An antibody Fv against a Paenibacillus larvae fibronectin type III domain

The binder covered a surface of loops and adjoining strands on a fibronectin type III domain-containing protein from Paenibacillus larvae. Acidic and polar side chains lay there beside a few exposed hydrophobic ones.

Target sequence: MTLKWTPYDFDEKQVEPNYNVYRDGVIAKGVHKPFTTIESLQPNTEYAFKVSAADDNWGDLQFSDEIKVKTK

Starting antibody Fv: VH: EVQLVESGGGLVQPGGSLRLSCAASGFTVSTYRIHWVRQAPGKGLEWVASILARRGSTYYADSVKGRFTISADTSKNTAYLQMNSLRAEDTAVYYCARRAYEGATALEYWGQGTLVTVSS VL: DIQMTQSPSSLSASVGDRVTITCRASQSIADFLAWYQQKPGKAPKLLIYSATSLQSGVPSRFSGSRSGTDFTLTISSLQPEDFATYYCQQYFNGILTFGQGTKVEIK

Predicted complex (target, then binder):
């Protein structure tokens, strides 16, 4: 499954964009792009995803709205 | 060539203070997060604190919070660890370290360390 | 507080042995894990970052793997220069935590 979001406007001092991807409130992965592939999901299952823009030390700066999706 | 050189270690009594320096070369100290990591004699590694000076961003381990202050002086290309209210358990070799350029990279560059001994 | 439990604390091995060292995180840290090698009197050296990625200049006999909150460093064929102490370290969410270390000694 591919998850996409609106890029965060990082200030000029942050060299590389960092995003923390949360699945059902638990950190799933860190990525540098405003999209990712989520693997190993159960079929016909609802998941809640939330993404944060993160600082250079992977600390959460600002969270997205939660999005709920149901796999097929 | 990236280099980090620690200095300022020594013998100090409990309750005393000491300031460590991490002199950087080959890069601008304010643009990278600088970490302090310590190692008690015969013991493992313990992370202490970090600073990204251009953002004013600092983090501290619970064991040192309120007693240690990390800072940087860009004009001297040097990071500092001010250690106050020192205890015997603060005795260690103190390393400064830096991540590689990419944000997800762990600590790639390390200094040689400076010894702090807290003893009566 | 994220705690890293590393095991074993020490092991004895011969040149050519396959060596496996494990770390367990007390909560999910995704792939935010590194492995370091340290020899006596020296600063640590980075081996693995992002749980499985080999640092430039590190021999391919070193590898990292992840299963949930369990992380493994493997040395496929131990060499004389690999006798050292190894540390895992998590770097999620601004606070860094090292495992207790694993000393690999010559048998």
């Amino acid at each position: 499954m591919t998850l996409k979001w609106t890029p965060y406007d990082f200030d000029e001092k942050q060299v590389e964009p960092n995003y923390n991807v949360y699945r059902d409130g638990v950190i799933a992965k860190g990525v540098h792009k405003p999209f990712t592939t989520i693997e190993s999901l159960q079929p016909n299952t609802e998941y809640a995803f939330k993404v944060s823009a993160a600082d250079d030390n992977w600390g959460d700066l600002q969270f997205s709205d939660e999005i709920k999706v149901k796999t097929k | 060539e990236v280099q980090l050189v620690e200095s300022g270690g020594g013998l100090v009594q409990p309750g005393g203070s000491l300031r460590l320096s991490c002199a950087a070369s080959g890069f601008t100290v304010s643009t990278y997060r600088i970490h302090w990591v310590r190692q008690a004699p015969g013991k493992g590694l313990e992370w202490v604190a970090s600073i990204l000076a251009r953002r004013g961003s600092t983090y501290y381990a619970d064991s040192v919070k309120g007693r240690f202050t990390i800072s940087a002086d860009t004009s001297k290309n040097t990071a500092y660890l001010q250690m106050n209210s020192l205890r015997a358990e603060d005795t260690a070799v103190y390393y400064c370290a830096r991540r590689a350029y990419e944000g997800a990279t762990a600590l790639e560059y390390w200094g040689q360390g400076t010894l702090v001994t807290v003893s009566s | 507080d994220i705690q890293m439990t590393q095991s074993p604390s020490s092991l004895s091995a011969s040149v050519g042995d396959r060596v496996t060292i494990t770390c367990r995180a007390s909560q999910s840290i995704a792939d935010f894990l590194a492995w370091y090698q340290q020899k006596p009197g020296k600063a640590p050296k980075l081996l693995i970052y992002s749980a499985t990625s080999l640092q430039s200049g590190v021999p391919s006999r070193f590898s990292g793997s992840r299963s949930g909150t369990d992380f493994t460093l493997t040395i496929s064929s131990l060499q004389p220069e690999d006798f050292a102490t190894y540390y895992c370290q998590q770097y999620f969410n601004g606070i860094l935590t090292f495992g207790q270390g694993t000393k690999v000694e010559i048998k």

Numbering runs sequentially along each chain, rather than by an antibody scheme. All structures and outcomes here were computed, and none was tested by experiment.

At the start, the heavy chain faced the target's D11 to E16 and D55 to N57, while the light chain met the target's I27, G30, N57 and W58. Each step altered the best design so far, called the incumbent, and was compared with it.

Step 1 was heavy-chain R99K in CDR-H3, where the arginine hydrogen-bonded to the backbone of the target's D56. The variant's predicted affinity rose above the incumbent's, and the change was kept. Lysine retained that bond and added a salt bridge with D56. The charge was unchanged, so the shorter side chain may simply have placed it better in this setting.

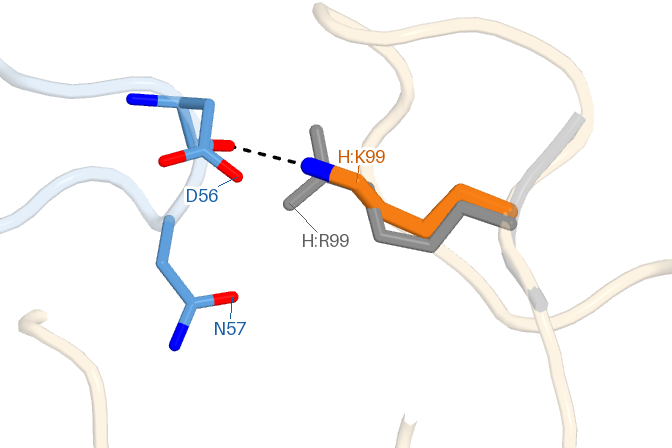
Heavy-chain R99K beside the target's D56 and N57, with the old side chain gray, the new one orange and target residues blue. These views use one predicted model apiece and draw its polar contacts as dashes; the text goes by what most predictions agree on, which may be fewer bonds.

Step 2 was heavy-chain E102S, also in CDR-H3. The glutamate lay against the target's Q14 and D56 and hydrogen-bonded to the backbone of V15. Modelled binding strengthened, and the serine was carried forward. It only grazed the target's E16, while heavy-chain R55 gained a hydrogen bond to the target's Q14 and heavy-chain T105 one to its W58. Removing a negative charge near E16 and D56 may have eased repulsion, though the neighbouring rearrangements could have mattered as much.

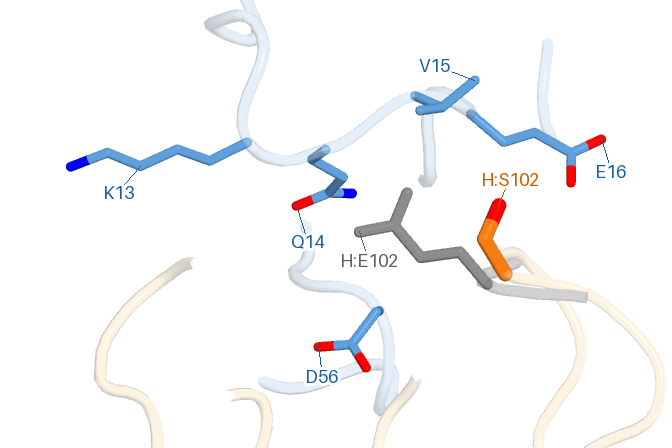
Heavy-chain E102S with the target's K13 to E16 and D56.

Step 3 was light-chain N93R in CDR-L3, where the asparagine formed a backbone-to-backbone hydrogen bond with the target's W58. The binder was expected to bind much less tightly, and the incumbent stayed. Arginine reached the target's Y22 and D60, making a hydrogen bond and a salt bridge, but the pose shifted. Heavy-chain R33 lost its hold on the target's D56 and N57, and heavy-chain Y59 its bond to D55. The long side chain apparently found new partners at the expense of the existing fit.

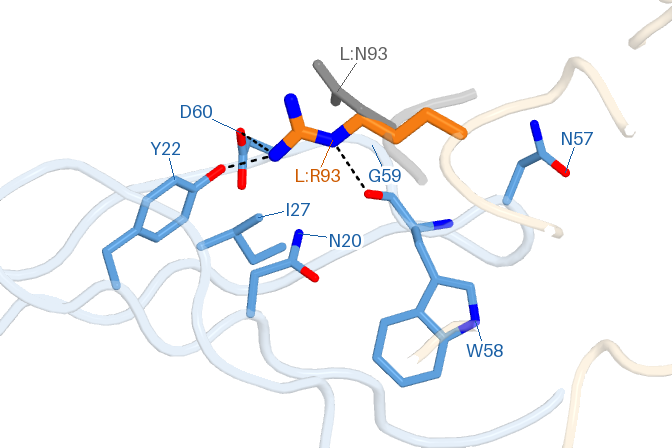
Light-chain N93R among the target's Y22, W58, D60 and their neighbours.

Step 4 combined heavy-chain R33S+A104L. R33, in CDR-H1, rested against the target's D56 and N57 and formed a salt bridge with D56; A104, in CDR-H3, had no steady target contact. The prediction was a gain in affinity, and both changes were kept. Serine hydrogen-bonded to the target's N57, leucine made no steady contact, and heavy-chain R55 settled against the target's L61. A smaller residue at 33 may have allowed a closer fit, but this step alone could not divide the credit.

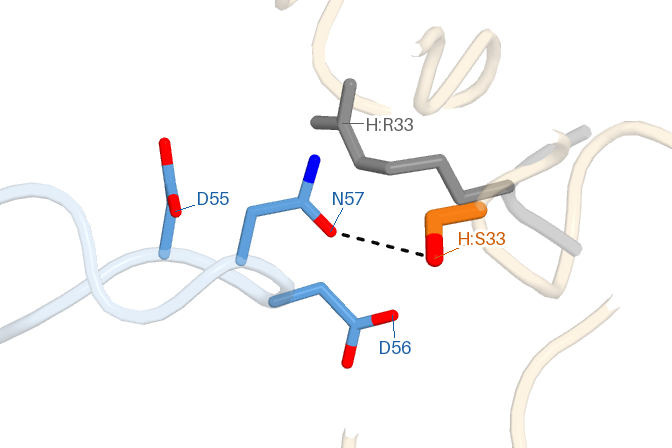
Heavy-chain R33S beside the target's D55, D56 and N57.

Step 5 tried light-chain N93R on the new incumbent, whose asparagine bonded to the backbone of the target's W58 and D60. Predicted affinity sank far below the incumbent's, and the change was discarded. Arginine again engaged the target's Y22 and D60, and again heavy-chain Y59 lost its bond to the target's D55. Light-chain F32 also left the target's I27, suggesting that the arginine disturbed the seating of both chains.

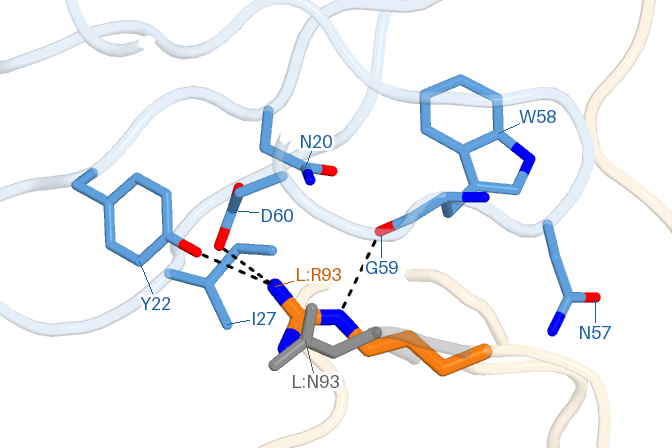
Light-chain N93R with the target's Y22, I27 and N57 to D60.

Step 6 was heavy-chain G103D, at a CDR-H3 glycine in light contact with the target's E16, H32 and W58. Computed binding weakened, so glycine remained. Aspartate merely brushed W58, and light-chain N93 lost its backbone bond to that target residue. A negative charge near E16 may have been unwelcome, or the loop may have accommodated aspartate poorly.

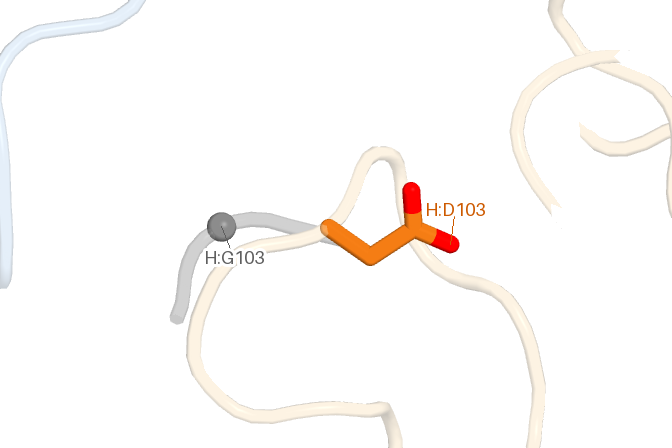
Heavy-chain G103D, with the old binder laid onto the new pose and no target residue near enough to draw.

Step 7 was heavy-chain Y59G in CDR-H2. The tyrosine hydrogen-bonded to the target's D55 and lay against D55 and N57. The binder was expected to bind far less tightly, and the change was dropped. The variant could not be placed on the target with confidence, so its contacts were unknown. Glycine offers neither a ring nor a hydroxyl, and their removal probably took away an anchor.

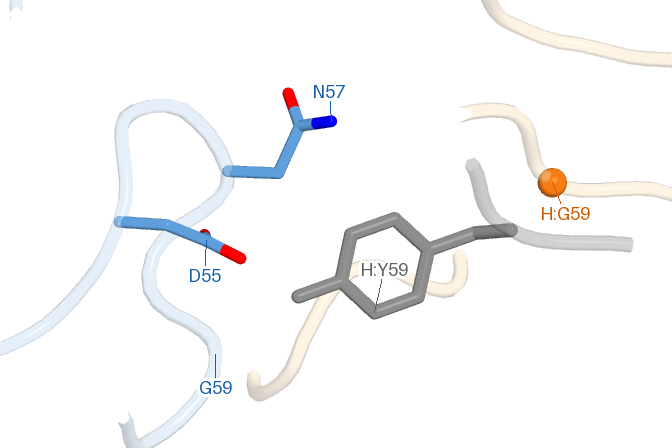
Heavy-chain Y59G near the target's D55, N57 and G59.

Step 8 was heavy-chain T105Y in CDR-H3, replacing a threonine that hydrogen-bonded to the target's W58. The prediction was a large loss of affinity, and threonine stayed. Tyrosine lay against W58, but light-chain N93 lost its backbone bond there and light-chain F32 lost contact with the target's I27. The ring was probably too bulky for a spot where both chains converged on the tryptophan.

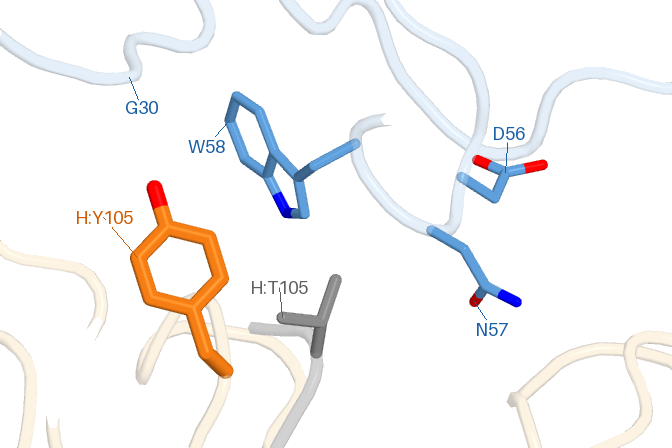
Heavy-chain T105Y with the target's G30, D56, N57 and W58.

Step 9 was heavy-chain S33R, exchanging the serine bonded to the target's N57 for the original arginine while retaining heavy-chain L104. Predicted affinity fell far below the incumbent's, and serine was kept. The salt bridge with the target's D56 returned, but heavy-chain Y59 came off the target's N57 and heavy-chain R55 off its L61. This isolated position 33 and showed that serine mattered in this background, probably because arginine crowded its neighbours. The value of the leucine remained unknown.

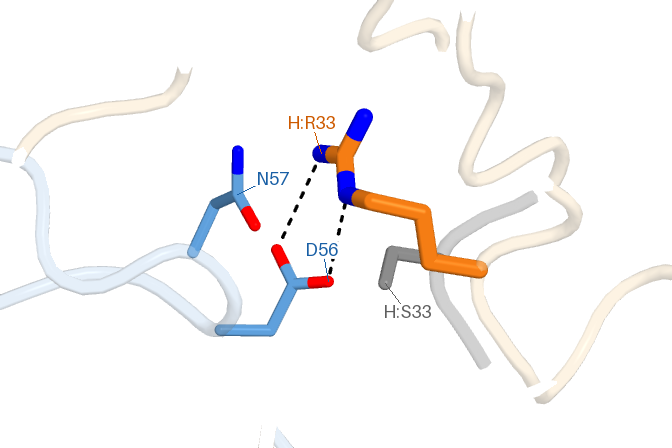
Heavy-chain S33R beside the target's D56 and N57.

Step 10 was light-chain S28A in CDR-L1, where the serine hydrogen-bonded to the backbone of the target's I27. Modelled binding improved, and the variant became the incumbent. Alanine only skimmed the target's V26 and I27, while heavy-chain R55 gained contact with the target's K13. A methyl group may suit those hydrophobic neighbours, but the contacts did not clearly explain the gain.

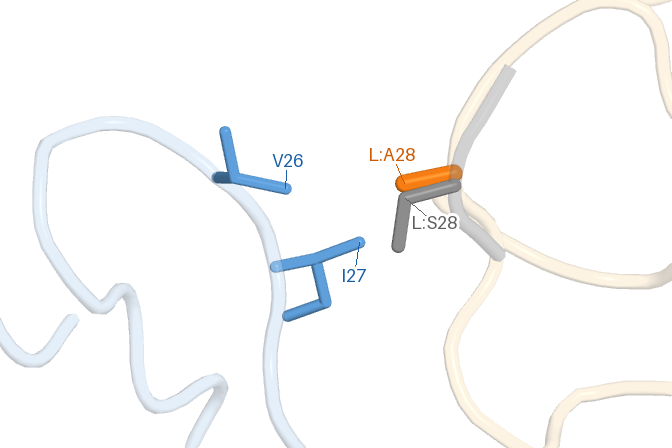
Light-chain S28A next to the target's V26 and I27.

Step 11 was heavy-chain T105M, the threonine now resting against the target's W58. The binder was expected to bind much more weakly, and the change was rejected. Methionine touched both N57 and W58 on the target, yet heavy-chain S50 lost its hydrogen bond to N57 and heavy-chain L52 its contact with the target's D55. As with tyrosine, extra size seemed to displace other parts of the interface.

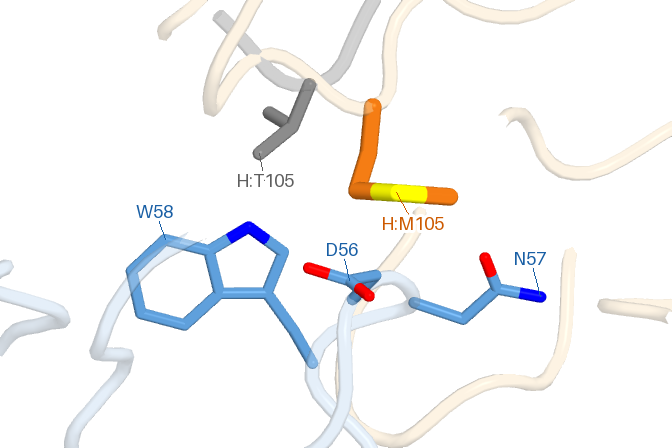
Heavy-chain T105M against the target's D56, N57 and W58.

Step 12 combined light-chain Y91H+N93R in CDR-L3. Y91 lightly touched the target's N57 and W58, and N93 made its backbone bond with W58. A large loss of affinity was predicted, and neither change was kept. Histidine had no steady contact, while arginine reached the target's Y22 and D60 but lost the W58 bond. The arginine's earlier results made it the likelier cause; the histidine's own effect could not be separated.

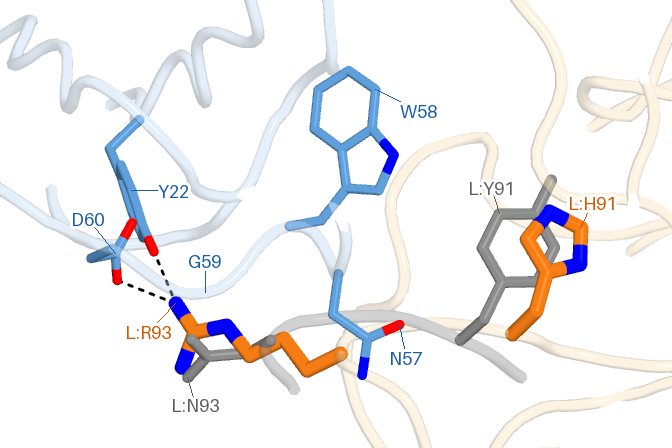
Light-chain Y91H+N93R with the target's Y22 and N57 to D60.

Step 13 was heavy-chain R55Y in CDR-H2. The arginine lay against the target's K13 and L61 and hydrogen-bonded to Q14. Predicted affinity dropped well below the incumbent's, by a large margin, and arginine stayed. Tyrosine kept the Q14 bond and touched the target's D11, D55 and L61, but heavy-chain S50 and Y59 lost contacts with the target's N57 and D55, respectively. A flexible, positive side chain probably suited this acidic neighbourhood better than a rigid ring.

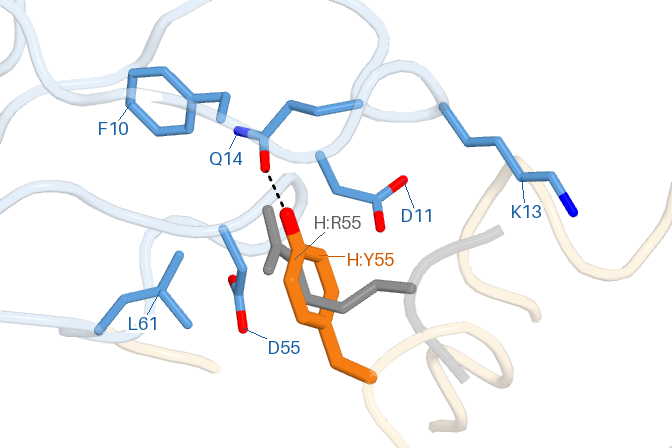
Heavy-chain R55Y among the target's D11, K13, Q14, D55 and L61.

Step 14 combined heavy-chain K99R + light-chain N93R. The lysine formed a salt bridge with the target's D56, and the asparagine a backbone bond with its W58. Computed binding fell sharply, and the incumbent stood. Heavy-chain R99 paired with the target's E16 instead, and light-chain R93 again traded the W58 bond for the target's Y22 and D60. R93 could plausibly account for the loss, although the two changes were not separated.

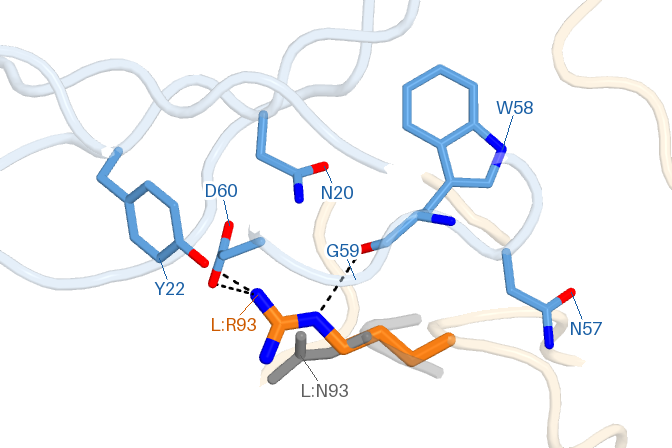
Light-chain N93R near the target's Y22, W58 and D60.

Step 15 combined heavy-chain K99R+S102E, restoring both starting residues. K99 had the salt bridge with the target's D56, and S102 hydrogen-bonded to its E16. The binder was expected to bind about as tightly, and the incumbent was retained. Arginine maintained the D56 salt bridge, glutamate barely met E16, and heavy-chain T105 exchanged its contact with the target's W58 for a bond to the D56 backbone. The gains of steps 1 and 2 therefore seemed to depend on their background, perhaps because arginine could now pair with D56 too.

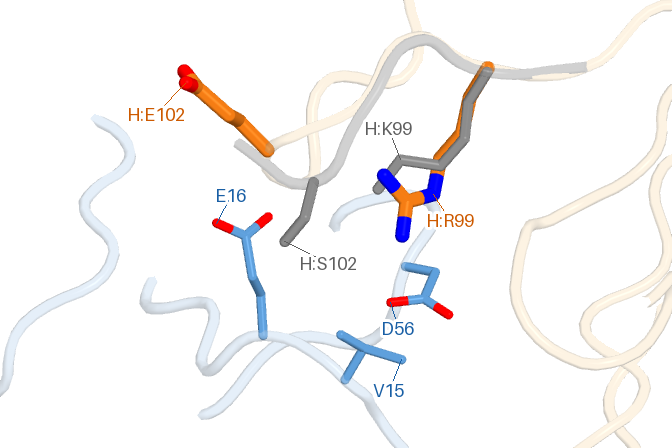
Heavy-chain K99R+S102E with the target's V15, E16 and D56.

Step 16 was heavy-chain G103S, where the glycine backbone now hydrogen-bonded to the target's E16 and H32. No real difference in affinity was predicted, and glycine stayed. Serine bonded to H32, and heavy-chain L104 came to rest against the target's W58. A small neutral side chain was tolerated, hinting that aspartate's charge or greater size had been the earlier problem.

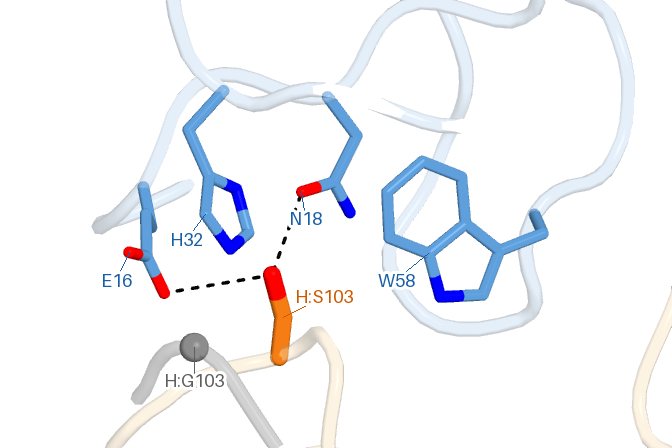
Heavy-chain G103S among the target's E16, N18, H32 and W58.

The best design was the incumbent from step 10, carrying heavy-chain R33S+R99K+E102S+A104L and light-chain S28A. It was predicted to bind far better than the starting Fv, with a confidently modelled interface.

Final Fv: VH: EVQLVESGGGLVQPGGSLRLSCAASGFTVSTYSIHWVRQAPGKGLEWVASILARRGSTYYADSVKGRFTISADTSKNTAYLQMNSLRAEDTAVYYCARKAYSGLTALEYWGQGTLVTVSS VL: DIQMTQSPSSLSASVGDRVTITCRASQAIADFLAWYQQKPGKAPKLLIYSATSLQSGVPSRFSGSRSGTDFTLTISSLQPEDFATYYCQQYFNGILTFGQGTKVEIK

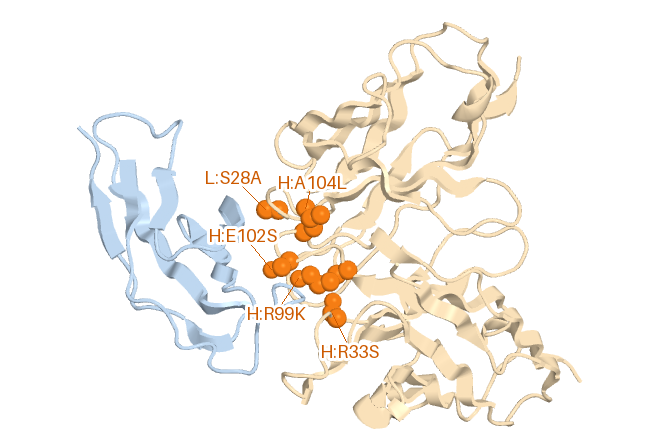
The final complex, with the target pale blue, the binder pale orange and side chains that differ from the start shown as orange spheres.

The predictions favored a binder closely fitted to the target's D55 to W58 stretch. Heavy-chain Y59 supplied a ring and hydroxyl at D55 and N57, supported by heavy-chain S50 and L52. A positive residue at heavy-chain 99 paired with the target's D56, while light-chain N93 and G94 bonded to the backbone of its W58 and N57. To one side, heavy-chain R55 spanned the target's K13, Q14 and L61. To the other, aromatic light-chain F32 and F92 covered the target's I27, with alanine preferred nearby at light-chain 28.

Small residues were favored at heavy-chain 33 and 105, and glycine or serine at heavy-chain 103, with a less certain preference for serine at 102. The predictions argued against arginine at heavy-chain 33 or light-chain 93, bulk at heavy-chain 105, aspartate at heavy-chain 103, tyrosine at heavy-chain 55 and removal of the heavy-chain Y59 side chain. On this surface, an added salt bridge was a poor bargain when it came with the loss of surrounding contacts.